# Tuning a minibinder against the acetolactate synthase small subunit

The target was the small subunit of bacterial acetolactate synthase, the regulatory partner of an enzyme in branched-chain amino acid synthesis. Its binding site spanned a helix and neighboring strands, offering both hydrophobic side chains and exposed backbone.

Target sequence: MQHTLIALVENKPGVLNRVASLFRRRNFNIESLNVGHTDRKDISRMTIVINSDEVDARKVEANLYKLVNVIDVQDVSTQPAVIRDLALIKVKAALDQRAEIANLASIFRGRIVDVAADSVIVEITGTEDKIESLIELLRPFGILEMVRTGQVAMLRGGYEPVRHTPGAGSNGHHPEEVLEFD

Starting binder, 72 residues: GKSFSEKFPLMEQFMKDWAAYGKAYDEAMKKGKDASPEERRKVLFAFAKANSALQKAFRTGDMEKYEEAMEQ

This is the structural model for those sequences.
Amino acid sequence: MQHTLIALVENKPGVLNRVASLFRRRNFNIESLNVGHTDRKDISRMTIVINSDEVDARKVEANLYKLVNVIDVQDVSTQPAVIRDLALIKVKAALDQRAEIANLASIFRGRIVDVAADSVIVEITGTEDKIESLIELLRPFGILEMVRTGQVAMLRGGYEPVRHTPGAGSNGHHPEEVLEFD
Amino acid sequence: GKSFSEKFPLMEQFMKDWAAYGKAYDEAMKKGKDASPEERRKVLFAFAKANSALQKAFRTGDMEKYEEAMEQ
């Protein structure tokens, strides 16, 4: 099934490449891969969604920790988490089409984030099915450009992540409060 | 042979977009709450572009091939 992992990694040359190469060499089926900066300049945060019926989250987590620059890995697969994918879709739009495009975006709780003479950009967050549904409705106007972030996940407040090996960065600390809130 | 950028075009695109995201992120962080809506949207666009490029470089194997070449 799907496993959602959050990895904190050092911002050093080649770290992202080595993480990605590990997953391809180990034949993990990656559904989604996302990385962003954190409030610490030397640390990036990755969200990794794996679709593998045969993969133990502990085995994947252990393989990540074999990489020198991986600080911490959290498994939020069975925990309450906020999970979002985001798309920015640049759509061809004549002046008389802007209202129709805005209405379609609104139905999906998306929004217009840029308006130009011949185009608009629609921002939408949500599940893959939601985003794909809006894309298909916008396609007849002409999609000029589209980007997607991949899934970003964050454990909801009041819960502690599951760690199957002693966590780097926390130096083996595992708050027992996680067990009380599950 | 070809230059590295011609051999690994998707990895090249990811590195470019990742750098642009980092620059936009740093500029917005310097301003904190004073960053304009336009500056915040710039970070969001760069974030989305960098991650889109990352996924393409990963799915095509370009990132893995690049890493193997750099290990020589």
């Amino acid at each position: 099934m799907q496993h959602t992992l959050i990895a904190l990694v050092e911002n050093k040359p080649g770290v992202l490449n080595r993480v990605a190469s590990l997953f391809r060499r180990r034949n993990f089926n990656i559904e989604s891969l996302n990385v962003g900066h954190t409030d610490r300049k030397d640390i990036s945060r990755m969200t990794i969604v794996i679709n593998s019926d045969e993969v133990d989250a502990r085995k994947v987590e252990a393989n990540l920790y074999k990489l020198v620059n991986v600080i911490d890995v959290q498994d939020v697969s069975t925990q309450p988490a906020v999970i979002r994918d985001l798309a920015l879709i640049k759509v061809k739009a004549a002046l008389d089409q802007r209202a129709e495009i805005a209405n379609l975006a609104s139905i999906f709780r998306g929004r217009i984030v840029d308006v130009a003479a011949d185009s608009v950009i629609v921002e939408i967050t949500g599940t893959e099915d939601k985003i794909e549904s809006l894309i298909e409705l916008l396609r007849p106007f002409g999609i000029l450009e589209m980007v997607r972030t991949g899934q970003v996940a964050m454990l909801r407040g009041g819960y502690e992540p599951v760690r199957h090996t002693p966590g780097a960065g926390s130096n083996g600390h595992h708050p027992e409060e996680v067990l009380e809130f599950d | 042979g070809k230059s590295f950028s011609e051999k690994f075009p998707l990895m090249e695109q990811f590195m470019k977009d990742w750098a642009a995201y980092g620059k936009a992120y740093d500029e917005a962080m310097k301003k904190g709450k004073d960053a304009s809506p336009e500056e915040r949207r710039k970070v969001l666009f760069a974030f989305a572009k960098a991650n889109s490029a990352l996924q393409k470089a990963f799915r095509t194997g370009d990132m893995e091939k690049y890493e193997e070449a750099m290990e020589q």

All structures here were modeled, and every effect on binding was predicted from them rather than measured.

The binder's first helix lay against target Leu16 and Val35 to Thr38, its second ran across the strands, and its third met the target helix. Each variant was made from the template, meaning the best design up to that point, and compared with it.

## Phe45→Leu and Glu64→Asn

With Phe45→Leu and Glu64→Asn, predicted binding was sharply reduced. Binder Phe45 had rested on target Leu88 and Val113, and binder Glu64 against target Arg24. The variant could not be placed reliably, so the cost of losing a ring and an acid beside arginine could only be inferred.

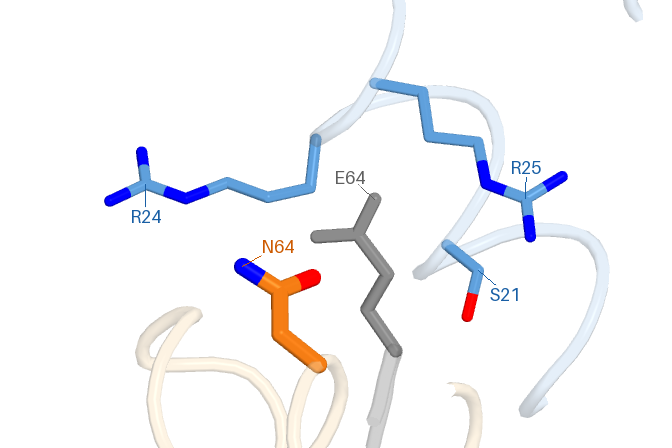
Glu64→Asn near target Ser21, Arg24 and Arg25, with the old side chain gray, the new one orange and target residues blue. These views use one predicted model apiece and draw its polar contacts as dashes; the discussion ignores those that don't recur across predictions.

## Tyr21→Leu and Phe45→Trp

The Tyr21→Leu, Phe45→Trp variant was expected to be a much weaker binder. Binder Tyr21 had covered target Gly36 and His37 and hydrogen-bonded to the latter's backbone, which a leucine side chain cannot do. Tryptophan may also have crowded target Leu88 and Val113, but no dependable complex emerged to show it.

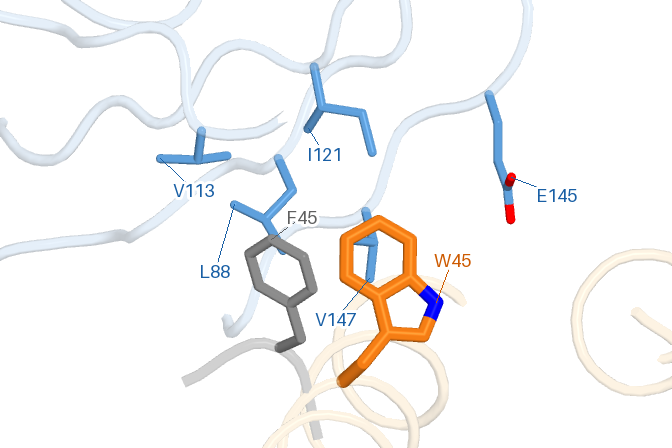
Phe45→Trp beside target Leu88, Val113 and Val147.

## Lys49→Asn and Glu67→His

Lys49→Asn with Glu67→His was far inferior by the score. Binder position 49 lost a glancing touch on target Val147. Binder His67 kept the contact with target Arg18 and added Ser21, while binder Tyr66 reached target Asn17. These contacts did not explain the decline.

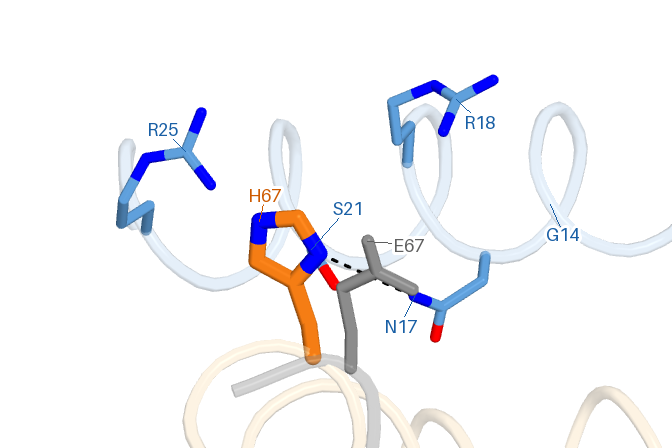
Glu67→His near target Asn17, Arg18 and Ser21.

## Met11→Tyr and Arg41→Ile

Together, Met11→Tyr and Arg41→Ile were expected to reduce affinity greatly. The tyrosine stayed against target Asn17 and added a hydrogen bond, but the shorter isoleucine lost arginine's contact with target Val113. Binder Phe58 also slipped off target Leu33, suggesting a change in seating that the new bond did not repay.

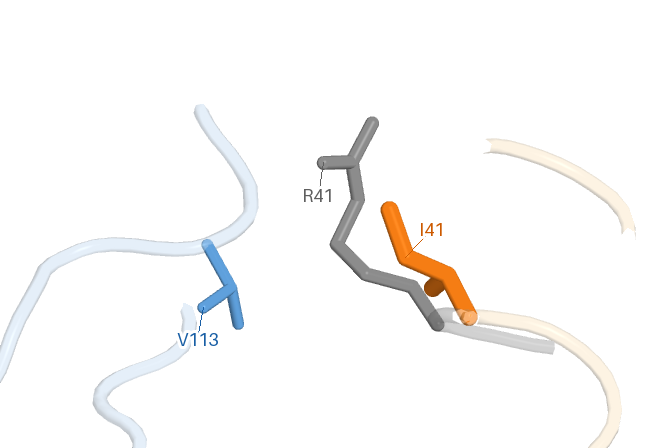
Arg41→Ile with target Val113.

## Asp26→Leu and Phe58→Leu

By the model, Asp26→Leu plus Phe58→Leu made the design far less likely to bind. Binder Asp26 had no regular partner, whereas Phe58 had nestled among target Ala20, Phe23, Arg24, Ile30 and Leu33. Leucine plausibly underfilled that pocket, although the variant's placement was uncertain and the other mutation could have contributed.

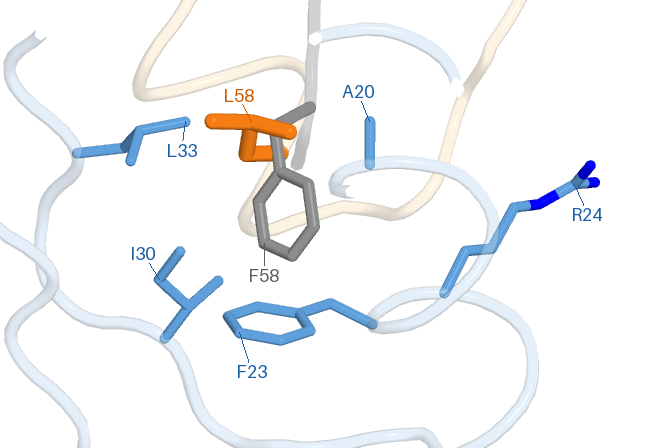
Phe58→Leu among target Ala20, Phe23, Arg24, Ile30 and Leu33.

## Tyr25→Ser and Arg41→Trp

After Tyr25→Ser and Arg41→Trp, predicted binding was greatly reduced. Binder Tyr25 had leaned on target His37 and bonded to the Thr38 backbone. Serine was probably too short for that job, and rigid tryptophan may have fitted poorly by target Val113. The model settled on no clear arrangement.

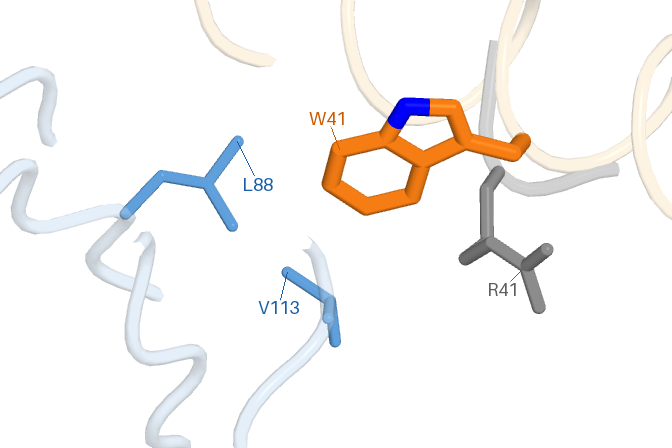
Arg41→Trp near target Leu88 and Val113.

## Met11→His and Trp18→Leu

Met11→His and Trp18→Leu gave a variant expected to be a far weaker binder. Histidine replaced methionine's packing against target Asn17 with a hydrogen bond. Binder Trp18 had spread over target Val35, Gly36 and His37, while leucine merely grazed target Leu16. Glycine leaves a strand's surface open, and a broad ring probably covered it better.

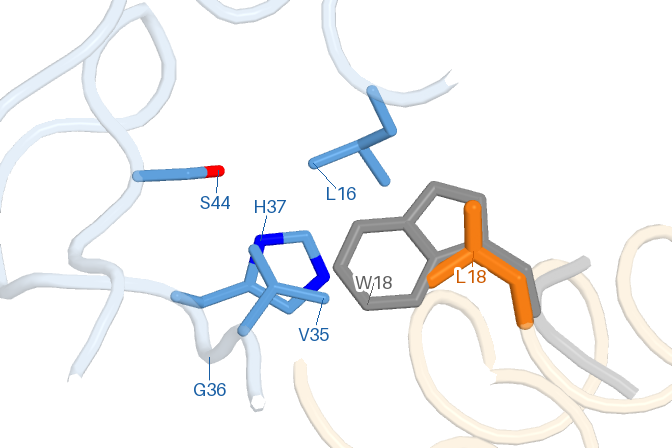
Trp18→Leu with target Leu16, Val35, Gly36 and His37.

## Phe45→Glu and Asn51→Gln

Pairing Phe45→Glu with Asn51→Gln was expected to reduce affinity severely. Binder Asn51 had hydrogen-bonded to target Asn34 and the Val35 backbone, a geometry that glutamine's extra carbon could upset. Glutamate meanwhile brought a charge toward hydrophobic target Leu88 and Val113. Without a trustworthy complex, both explanations remained conjecture.

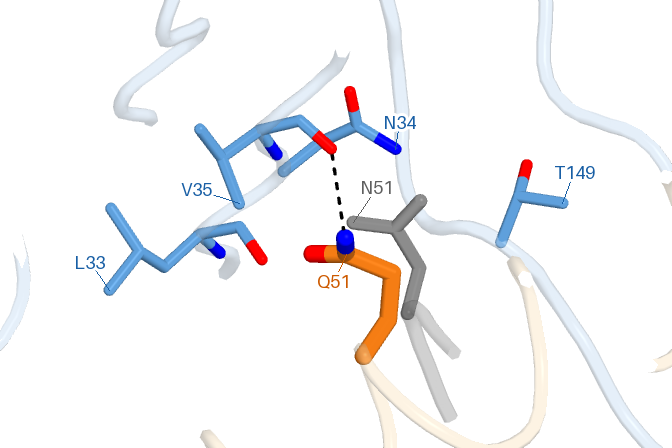
Asn51→Gln beside target Leu33, Asn34, Val35 and Thr149.

## Gln55→Leu and Phe58→Trp

The variant carrying Gln55→Leu and Phe58→Trp was much less likely to bind, by the model. Leucine lacked the amide with which binder Gln55 could bond to the backbone of target Arg148. Tryptophan may have overfilled the pocket around target Phe23, though its position could not be established.

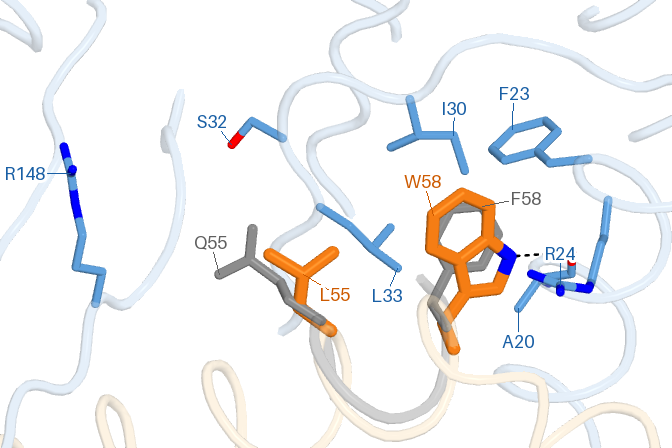
Gln55→Leu and Phe58→Trp with target Phe23, Ile30, Leu33 and Arg148.

## Phe45→His and Glu67→Thr

With Phe45→His and Glu67→Thr, predicted binding was improved, and this variant replaced the starting design as the template. Histidine preserved the packing against target Leu88 and Val113, while binder position 67 moved from target Arg18 to Asn17. A modest, flat ring seemed to suit position 45, given the leucine, tryptophan and glutamate variants, but either mutation could have supplied the gain.

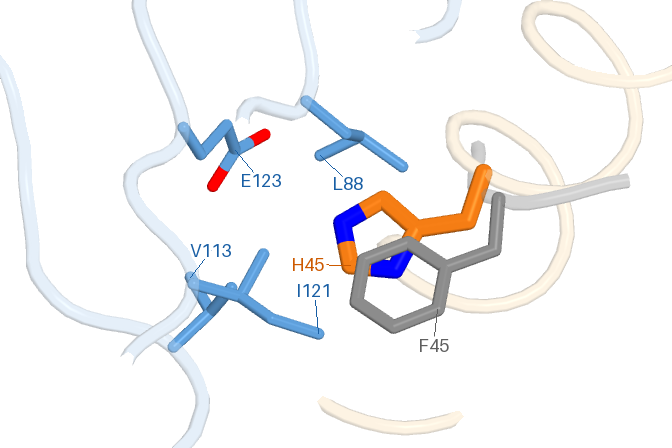
Phe45→His near target Leu88, Val113, Ile121 and Glu123.

## Leu44→Ile and Ser52→Arg

Adding Leu44→Ile and Ser52→Arg left the design far inferior by the score. Binder Leu44 had touched target Leu86, and binder Ser52 had sat against target Val147, its backbone bonded to that of Arg148. So close an approach probably left little room for arginine, and isoleucine's branching may have mattered too. No reliable binding geometry was found.

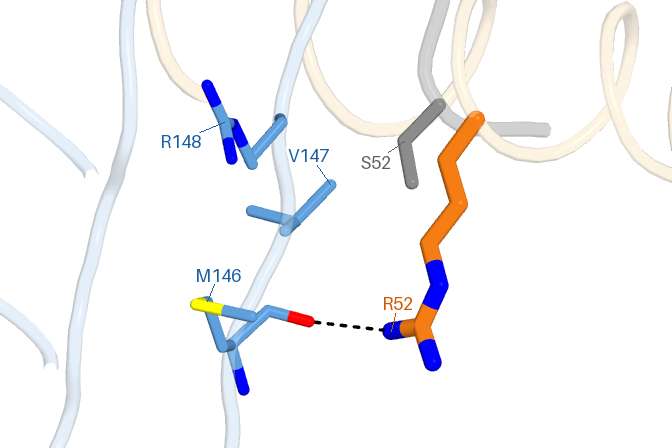
Ser52→Arg beside target Met146, Val147 and Arg148.

## Gln55→Asn and Arg59→Lys

Gln55→Asn and Arg59→Lys were expected to enhance affinity, and both joined the template. The shorter amide at binder position 55 traded a bond to the backbone of target Arg148 for one to that of Leu33, and also packed against Leu33. Lysine retained arginine's hydrogen bonds with target Arg24 and Glu31. A snugger fit along the strand was a plausible reason, though neither mutation was tested alone.

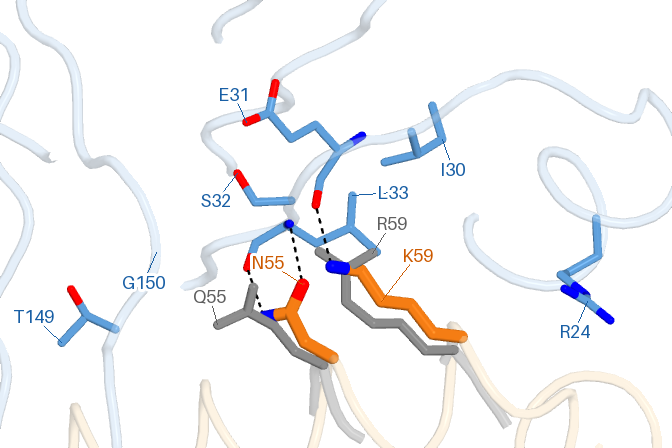
Gln55→Asn and Arg59→Lys with target Arg24, Glu31 and Leu33.

## Phe58→Leu and Glu68→Lys

The Phe58→Leu, Glu68→Lys variant was expected to be a weaker binder. Leucine still reached target Ala20, Ile30 and Leu33 but lost Phe23 and Arg24, and binder Glu64 let go of target Ser21. Binder position 68 had no lasting contact before or after. An underfilled pocket again seemed likely, although the charge reversal could not be excluded.

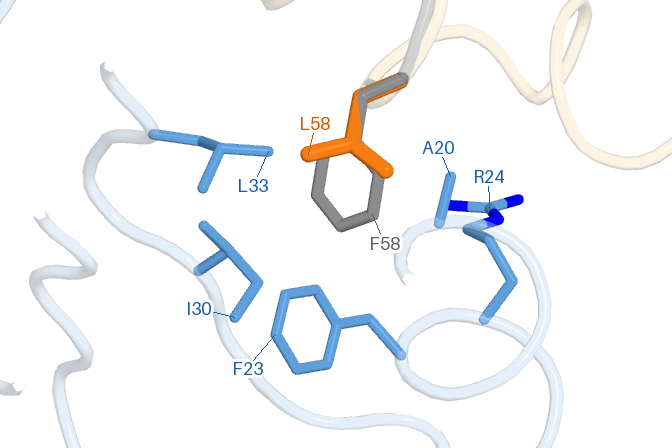
Phe58→Leu with target Ala20, Phe23, Arg24, Ile30 and Leu33.

## Phe47→Arg and Phe58→Tyr

Phe47→Arg with Phe58→Tyr made binding far less likely, by the model. Binder Phe47 had bridged target Asn34, Gly36, Thr149 and Val152. The mutations would have put a charge there and a hydroxyl in the largely nonpolar pocket around binder position 58. Both can be costly to bury, but the complex was too uncertain to confirm this.

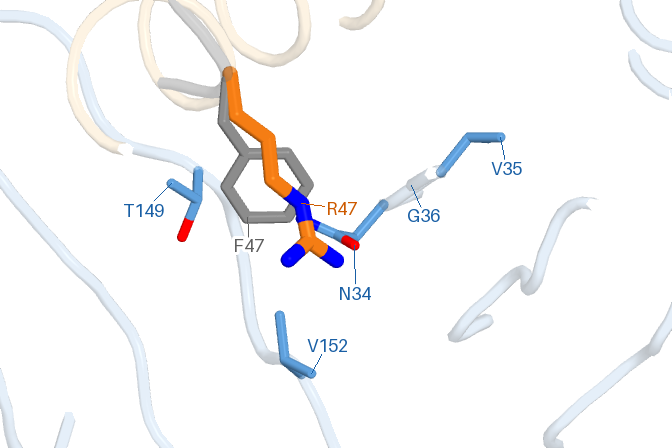
Phe47→Arg, overlaid on the template's pose, near target Asn34, Gly36, Thr149 and Val152.

## Tyr25→His and Glu64→Asp

Following Tyr25→His and Glu64→Asp, predicted binding was essentially unchanged, so the template stayed. Histidine kept a ring against target His37 but lost the bond to Thr38. Aspartate still touched target Ser21 and Arg24, exchanging a salt bridge with Arg24 for a hydrogen bond to Ser21. These differences may have been minor or offsetting.

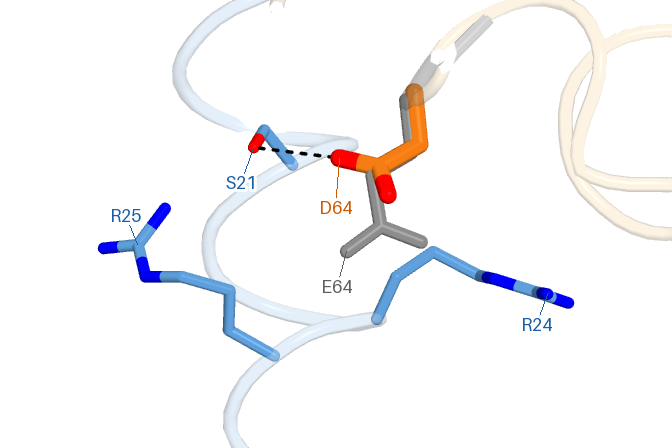
Glu64→Asp near target Ser21, Arg24 and Arg25.

## Asn51→His and Lys59→Arg

Asn51→His and Lys59→Arg were expected to reduce affinity steeply. Binder Asn51 had fitted against target Asn34 and Thr149 while bonding to the Val35 backbone, and the variant had no convincing placement. Earlier templates had tolerated arginine at position 59, making the bulkier histidine the likelier cause, though unproven.

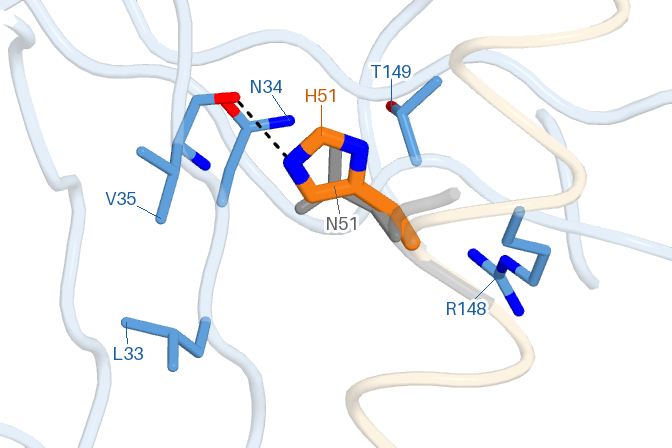
Asn51→His beside target Asn34, Val35 and Thr149.

## The resulting design

The best design carried Phe45→His, Gln55→Asn, Arg59→Lys and Glu67→Thr, and was expected to be a stronger binder than the start. In its confidently modeled interface, binder His45 also hydrogen-bonded to target Glu123.

Final sequence: GKSFSEKFPLMEQFMKDWAAYGKAYDEAMKKGKDASPEERRKVLHAFAKANSALNKAFKTGDMEKYTEAMEQ

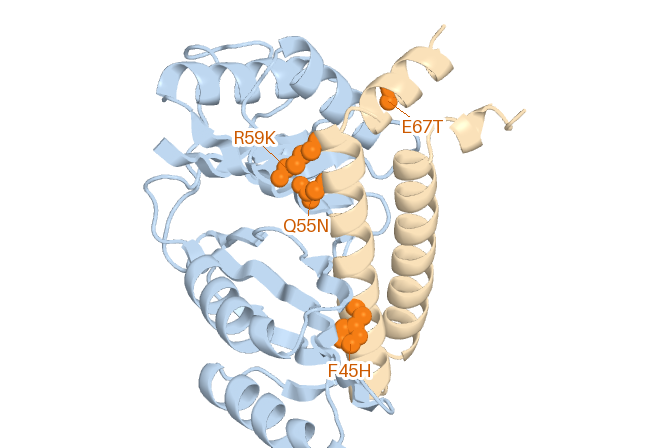
The whole complex, with the target pale blue, the binder pale orange and the mutated side chains as orange spheres.

## What this target wanted from a binder

Because mutations came in pairs, each preference was an inference. The predictions favored an aromatic binder face: Trp18 and Tyr21 over the target strand around His37, Phe47 by target Gly36 and Val152, and Phe58 in the pocket between helix and strand. Binder position 25 accepted tyrosine or histidine, and position 45 phenylalanine or histidine.

They also favored compact polar residues where the binder approached the strands: Asn51 and Asn55 bonding to target backbone, with small Ser52 alongside. Near the target helix, the preferred binder combination was Lys59, an acid at 64 and Thr67.

The changes to avoid, by these predictions, were replacing interface rings with leucine or serine, enlarging binder positions 51, 52 or 58, placing charges at 45 or 47, and swapping Arg41 for a hydrophobic residue. An added hydrogen bond at position 11 did not rescue predicted binding when packing was lost elsewhere.